# Stepwise changes to a minibinder for bacterial RNA 2',3'-cyclic phosphodiesterase

The target, a bacterial RNA 2',3'-cyclic phosphodiesterase: MARRFFVGIELGELAKGEVLRVQGELGKRAGDVYHLVEEEKLHLTLYFCGDTDEAAMVAIGDRIGGMDLSGFDVRLDGLKRLPADDVPKVLAIGVRSAGRELAKLQQRVHDVCFGLSAVQEIRPYTPHVTFARLSRGVPSNAKIVKRSLAALGEITSVEWSVSEVVVWASEEGRYEVVRRIGLVAL

The starting minibinder: MLLEKIENESKQYIVYVYGLYELPDGRYKLTSKLKEKPDEPPVEAVFKDKEEMERVKDYNLRH

Computed backbone of the complex, before any changes:
């Protein structure tokens, strides 16, 4: 079976609610231009493992489970336009922790995955939650899109606790949780 | 020694600058950084042979 895997973090319910609110505002103003990411696919990626074999994914999960990392809080951190053009192809919301907790978790997950996965990621981590993508083949007016994005206003910096790391499989556009790995309770 | 510098946009529409180096001890180093944050330290990986460095570079350029 050709499945792809990634390691990531689920959104907290209130943070997901804010992302859904932003999607609703975008849909009212630019729903003919942007296609919204389905609620069940909203997430924060730590590492994309690609078509790594299942045995290697078990080993990855075991090594992540052996880490001694505590849970921590994160928060939504503003609109990201990818690229930063008047008509971005991807719209996302940034994520940050108060200190280096998120960066530290990501680095530890990266070190495990770099050695075991089919994918050797060398690029800097930019934590974000993708919530919309530009629809293919739909003409767009840059002035209207720019106004629509400005009208989204400030995104509330909703906070949530990260208590586990999730391994997902992706197949035919559907996501399945393969494993949940608890972080150490504070 | 710098062997090559490459600027590339990912499939996620983020622009990275890569550096390929040969080290004095005969190993190879691949670096990458965000183009829009030139003052941040790059992410680095070191390889024993050039072919492995090139393979990892090629993957990151394609994706």
């Amino acid at each position: 079976m050709a499945r792809r895997f990634f390691v990531g973090i689920e959104l907290g319910e209130l943070a997901k609610g804010e992302v859904l609110r932003v999607q609703g505002e975008l849909g009212k103003r630019a729903g003919d231009v942007y296609h919204l990411v389905e609620e069940e696919k909203l997430h924060l990626t730590l590492y994309f493992c690609g078509d790594t074999d299942e045995a290697a994914m078990v080993a990855i999960g075991d090594r992540i489970g052996g880490m001694d990392l505590s849970g921590f809080d994160v928060r939504l951190d503003g609109l990201k336009r990818l690229p930063a053009d008047d008509v971005p192809k991807v719209l996302a919301i940034g994520v940050r922790s108060a200190g280096r907790e998120l960066a530290k978790l990501q680095q530890r997950v990266h070190d495990v995955c770099f050695g075991l996965s089919a994918v050797q990621e060398i690029r800097p981590y930019t934590p974000h939650v993708t919530f919309a993508r530009l629809s293919r083949g739909v003409p767009s007016n840059a002035k209207i899109v720019k106004r629509s994005l400005a009208a989204l206003g400030e995104i509330t910096s909703v906070e949530w606790s990260v208590s586990e790391v999730v391994v997902w499989a992706s197949e035919e556009g559907r996501y399945e949780v393969v494993r949940r790995i608890g972080l150490v309770a504070l | 020694m710098l062997l090559e510098k490459i600027e590339n946009e990912s499939k996620q529409y983020i622009v990275y600058v890569y550096g390929l180096y040969e080290l004095p001890d005969g190993r190879y180093k691949l670096t990458s950084k965000l183009k829009e944050k030139p003052d941040e330290p790059p992410v680095e990986a070191v390889f024993k042979d050039k072919e492995e460095m090139e393979r990892v570079k090629d993957y990151n350029l394609r994706h």

All structures and binding outcomes here came from a prediction model, and none was measured in an experiment.

1. p.Tyr16Gln/p.Ser32Trp produced a large predicted loss and was discarded. In the parent, here the starting design, Tyr16 lay against target Arg123 and Pro124, while Ser32 touched target Ile122 and hydrogen-bonded to its backbone. The variant could not be placed reliably on the target. Losing the ring or crowding the site with tryptophan could each have been responsible.

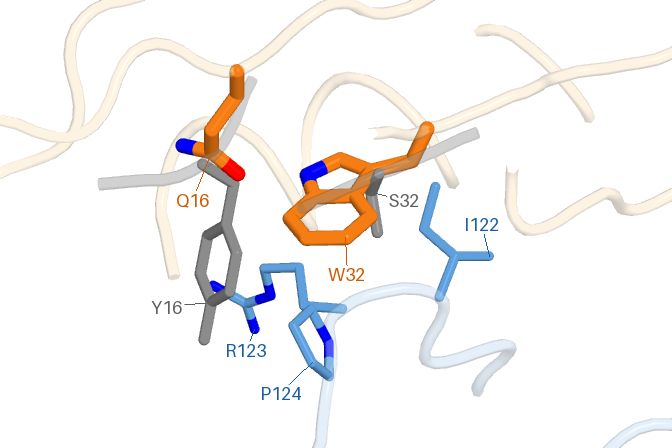
p.Tyr16Gln/p.Ser32Trp beside target Ile122, Arg123 and Pro124, with old side chains in gray, new ones in orange and target residues in blue. Here and below, any dashes link polar atoms that lie close in one sampled model; the text counts only contacts that most of the models share.

2. p.Tyr13Gly left the modelled interaction about as strong as before and was not kept. The tyrosine had covered target Leu82, Pro83, Lys89 and Val90, which glycine only grazed. Binder Glu9, however, gained contact with target Pro83 and a salt bridge to Lys89, and binder Ile14 reached target Thr126, plausibly making up for the ring.

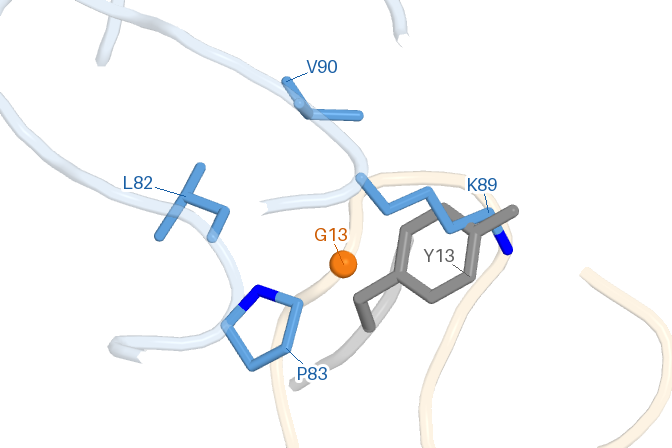
p.Tyr13Gly with target Leu82, Pro83, Lys89 and Val90.

3. p.Tyr16Lys/p.Lys33Arg was far less likely to bind, by the model, and was dropped. No dependable pose emerged. Binder Lys33 had only brushed target Pro124, so suspicion fell on position 16, where a positive charge replaced the ring next to target Arg123, though neither change was tested alone.

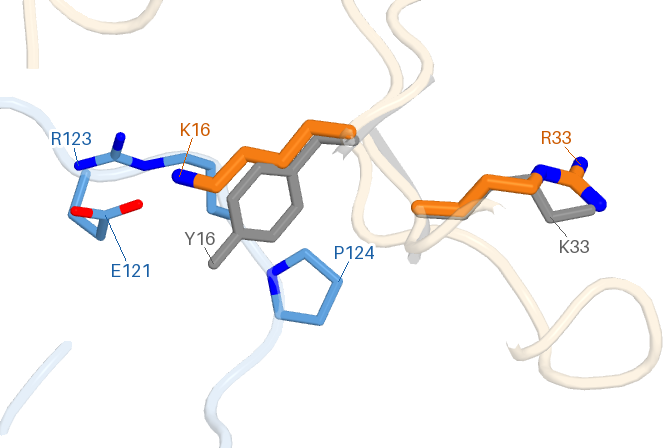
p.Tyr16Lys/p.Lys33Arg laid onto the parent's pose, with target Glu121, Arg123 and Pro124.

4. With p.Ser32Asn the predicted effect was neutral, and the parent stayed. Asparagine preserved the hydrogen bond to the backbone of target Ile122 and also reached Pro124. Other contacts came and went, with binder Arg55 losing its hydrogen bond to target Gln120. The site apparently had room for a slightly larger polar group.

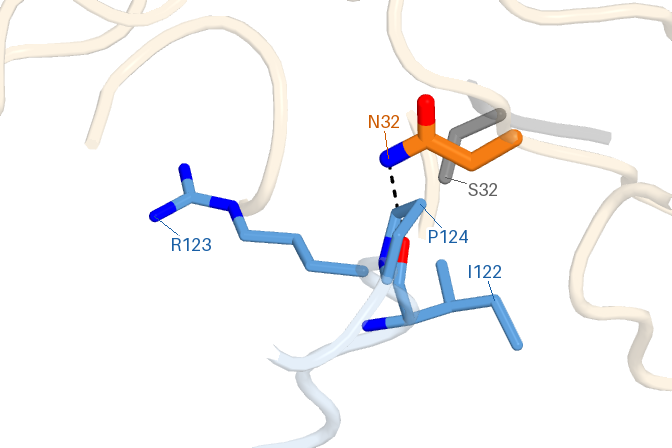
p.Ser32Asn with target Ile122, Arg123 and Pro124.

5. p.His63Glu made no real difference by the score and was set aside. The binder's terminal histidine had hardly met target Arg123, and glutamate made a backbone hydrogen bond to it. Despite the opposite charges, no salt bridge appeared.

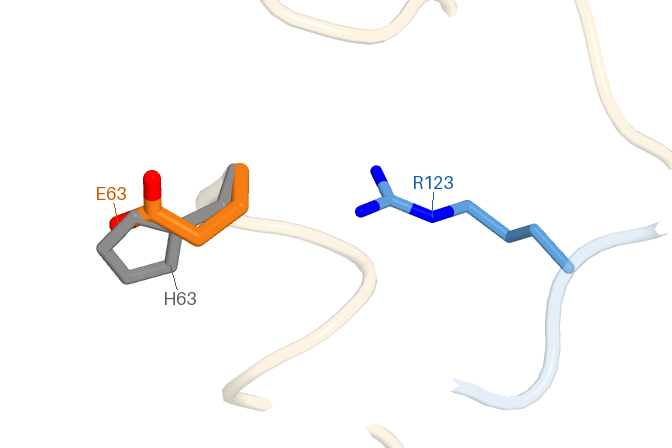
p.His63Glu with target Arg123.

6. For p.Tyr13Ile/p.Val43Leu, the modelled interaction became much weaker, and the parent was retained. The model found no convincing complex. Binder Val43 had rested on target Ile122 and Pro124, where a longer side chain may have fitted poorly. The Tyr13 ring had been dispensable in step 2, but a branched replacement could have caused trouble of its own.

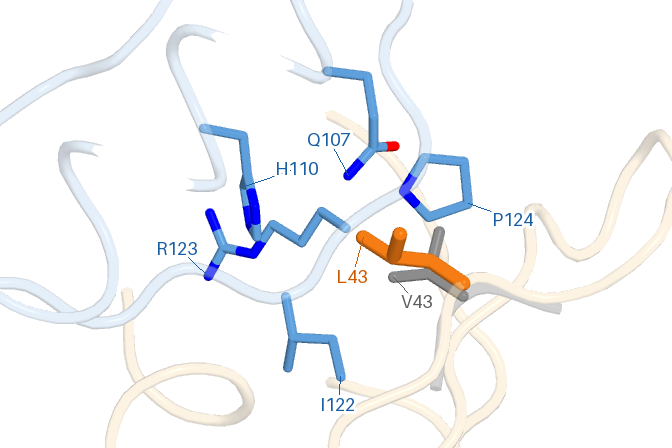
p.Val43Leu with target Gln107, His110, Ile122, Arg123 and Pro124.

7. p.Lys11Gln gave a predicted gain and became the parent. Neither side chain at this loop position held a steady contact with the target, so the contacts offered no direct explanation. Elsewhere, binder Tyr18 went from packing against target Arg123 to hydrogen-bonding with it, binder Val43 reached that arginine, and binder Arg55 lost its bond to target Gln120.

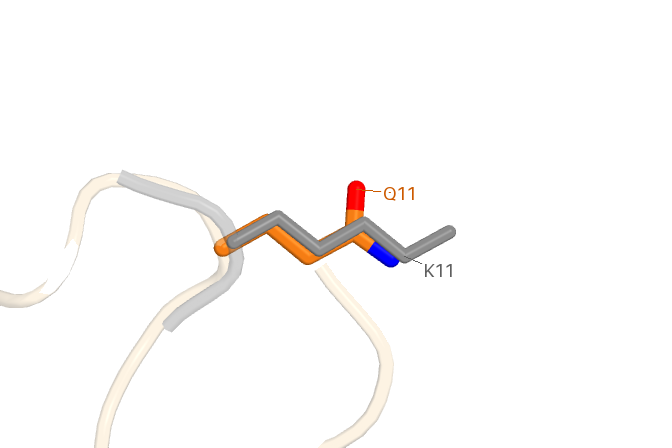
p.Lys11Gln, with no target residue close enough to be drawn.

8. p.Ser32Val/p.Val43Ile was far inferior by the score and was rejected. Val32 lay along target Ile122, Arg123 and Pro124 but gave up serine's hydrogen bond. Ile43 kept only Pro124, whereas valine there had also touched Ile122 and Arg123. Enlarging both binder residues against the same stretch of loop may have crowded it.

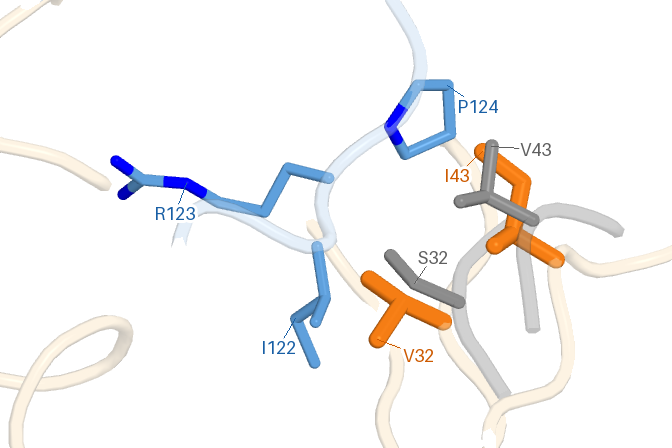
p.Ser32Val/p.Val43Ile with target Ile122, Arg123 and Pro124.

9. p.Tyr13Gly/p.Ser32Val had a negative predicted effect and was not carried forward. As the ring went, binder Glu9 again engaged target Pro83 and Lys89, and binder Ser10 made a backbone hydrogen bond to that lysine. Val32 once more traded a hydrogen bond for packing, and binder Tyr18 lost its bond to target Arg123. Since Gly13 alone had been neutral in the starting design, valine was the likelier cost here.

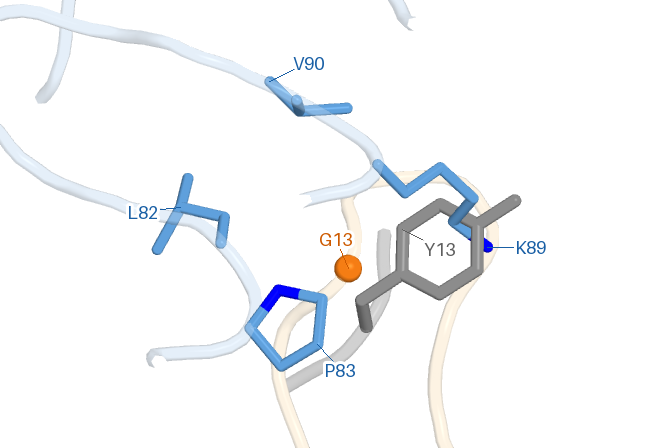
p.Tyr13Gly with target Leu82, Pro83, Lys89 and Val90.

10. The modelled interaction grew stronger with p.Tyr13Gly/p.Tyr59Thr, and both changes were kept. Gly13 again left little contact, and binder Glu9 settled on target Pro83. Thr59 touched target Val119 as the tyrosine had. Binder Tyr18 now packed against target Ile122 and Arg123, and both it and Ser32 lost their hydrogen bonds to that loop. Removing two bulky rings may have let the binder seat differently, but neither change could be credited alone.

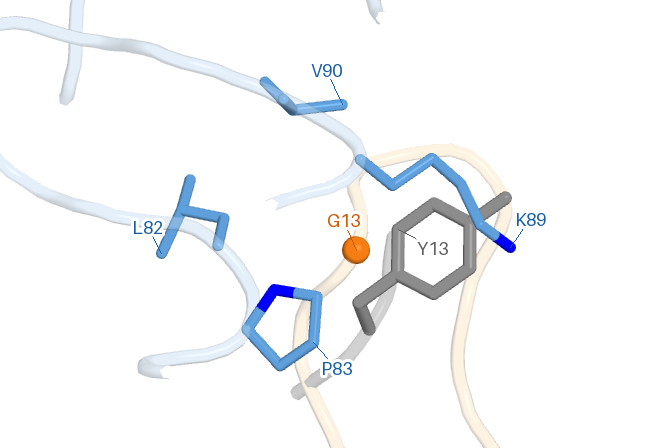
p.Tyr13Gly with target Leu82, Pro83, Lys89 and Val90.

11. p.Leu30Val/p.Ser32Val was more likely to bind, by the model, and took over as parent. Val30 stayed on target Ile122, and Val32 added Pro124 to serine's contacts with Ile122 and Arg123. Binder Ala45 gained contact with that isoleucine as Tyr18 and Val43 lost it. Unlike in steps 8 and 9, Ser32 had no hydrogen bond to the target left to lose, and the shorter residue at 30 may have made room for valine.

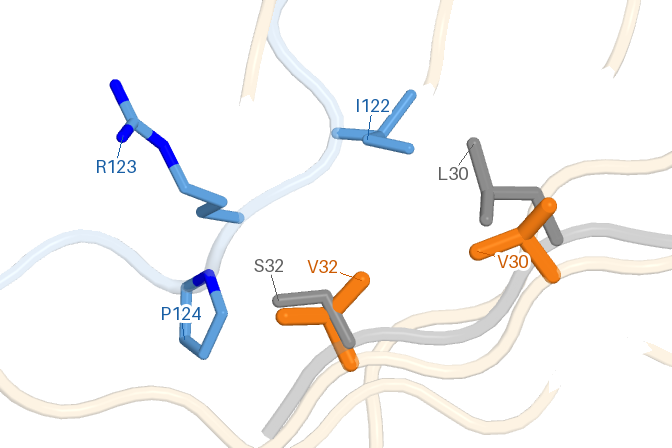
p.Leu30Val/p.Ser32Val with target Ile122, Arg123 and Pro124.

12. p.Gln11Asp/p.Val30Ala brought neither a predicted gain nor a loss, so the parent stood. Aspartate, like glutamine, only skimmed target Lys89 and Val90, and formed no salt bridge. Ala30 nearly let go of target Ile122, and binder Glu36 lost a hydrogen bond to the backbone of target Ala84. Either those contacts mattered little or the changes offset each other.

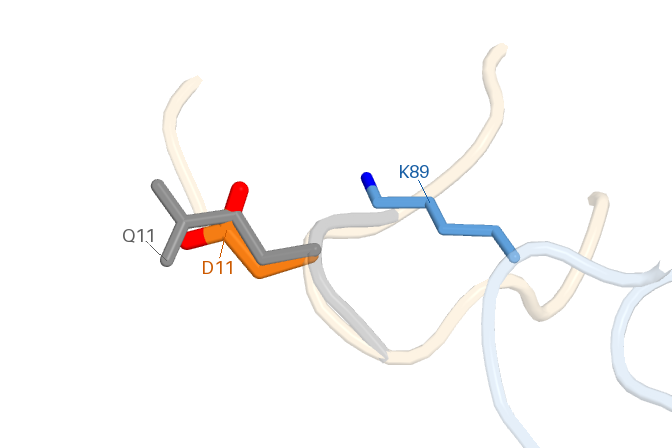
p.Gln11Asp with target Lys89.

13. A large predicted loss followed p.Ser10Tyr/p.Arg55Met, which was discarded. The binder's placement became uncertain. In the parent, Ser10 made a backbone hydrogen bond to target Lys89, and Arg55 again bonded to target Gln120. Methionine could not replace that polar contact, but step 7 had improved without it, so the bulk of Tyr10 was also suspect.

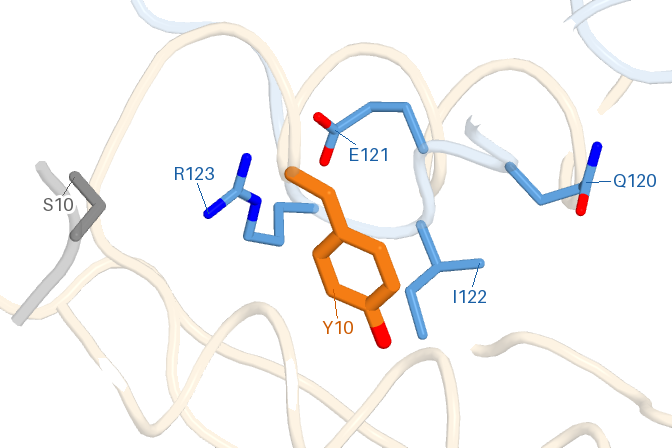
p.Ser10Tyr laid onto the parent's pose, with target Gln120, Glu121, Ile122 and Arg123.

14. p.Tyr16Met/p.Ala45Tyr was inferior by the score and was not adopted. Met16 still met target Arg123 and Pro124, and Tyr45 reached beyond Ile122 to target His110 and Phe114. Binder Glu9 gained a salt bridge to target Lys89, but binder Leu34 came off target Pro124. The added contacts may not have repaid the loss of a flat ring at 16, or the new ring may have shifted the binder.

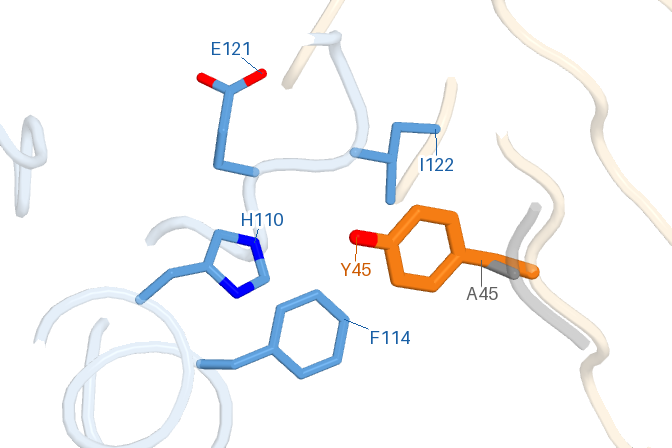
p.Ala45Tyr with target His110, Phe114, Glu121 and Ile122.

15. With p.Ile14Ser/p.Val32Met the predicted effect was strongly negative, and the parent remained. No trustworthy pose was found. Binder Ile14 had offered a nonpolar surface to target Leu82 and Thr126, which serine could hardly match. Methionine may also have been too long for Val32's place against target Ile122, Arg123 and Pro124.

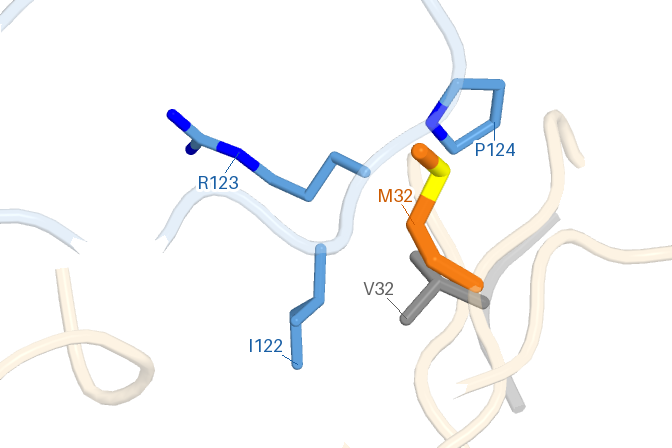
p.Val32Met laid onto the parent's pose, with target Ile122, Arg123 and Pro124.

The best design came from step 11 and carried p.Lys11Gln/p.Tyr13Gly/p.Leu30Val/p.Ser32Val/p.Tyr59Thr. It was far superior to the start by the score, with a confidently modelled interface.

Its sequence: MLLEKIENESQQGIVYVYGLYELPDGRYKVTVKLKEKPDEPPVEAVFKDKEEMERVKDTNLRH

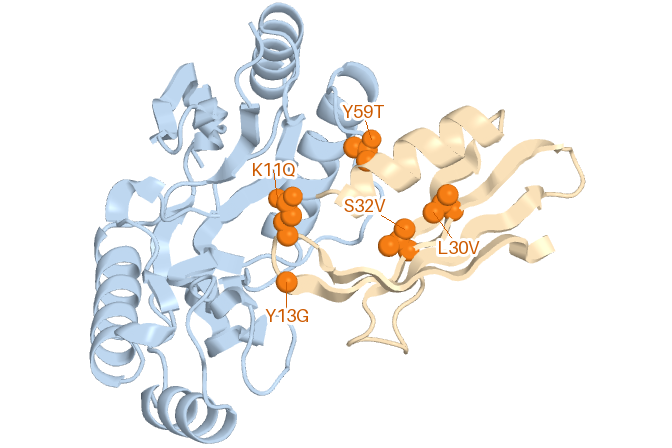
The whole final complex, with the target in pale blue, the binder in pale orange and side chains that differ from the start as orange spheres.

The predictions favored a binder centered on the target loop from Val119 to Pro124. Compact nonpolar side chains at binder positions 30, 32, 43 and 45, together with Leu34, met target Ile122 and Pro124, while the rings of binder Tyr16 and Tyr18 lay against target Arg123. From the binder's helix, Asn60 hydrogen-bonded to target Gln120, Ile122 and Arg123, although it was never varied. Binder Arg55 and Val56 also met Gln120, and a small threonine at 59 sufficed against target Val119. At a second patch, the nonpolar binder Ile14 met target Leu82 and Thr126, and binder Glu9 and Ser10 met target Pro83 and Lys89. Nearby, the model preferred glutamine to lysine at binder position 11 and needed no ring at 13.

The predictions disfavored variants that replaced binder Tyr16 or Ile14, enlarged Val43 or Ala45, put tryptophan or methionine at 32, or combined Tyr10 with Met55. All of these came as paired changes, so the individual blame remained uncertain. Valine at 32 depended on its surroundings, appearing in a predicted gain only after serine's hydrogen bond had gone and with position 30 shortened alongside it.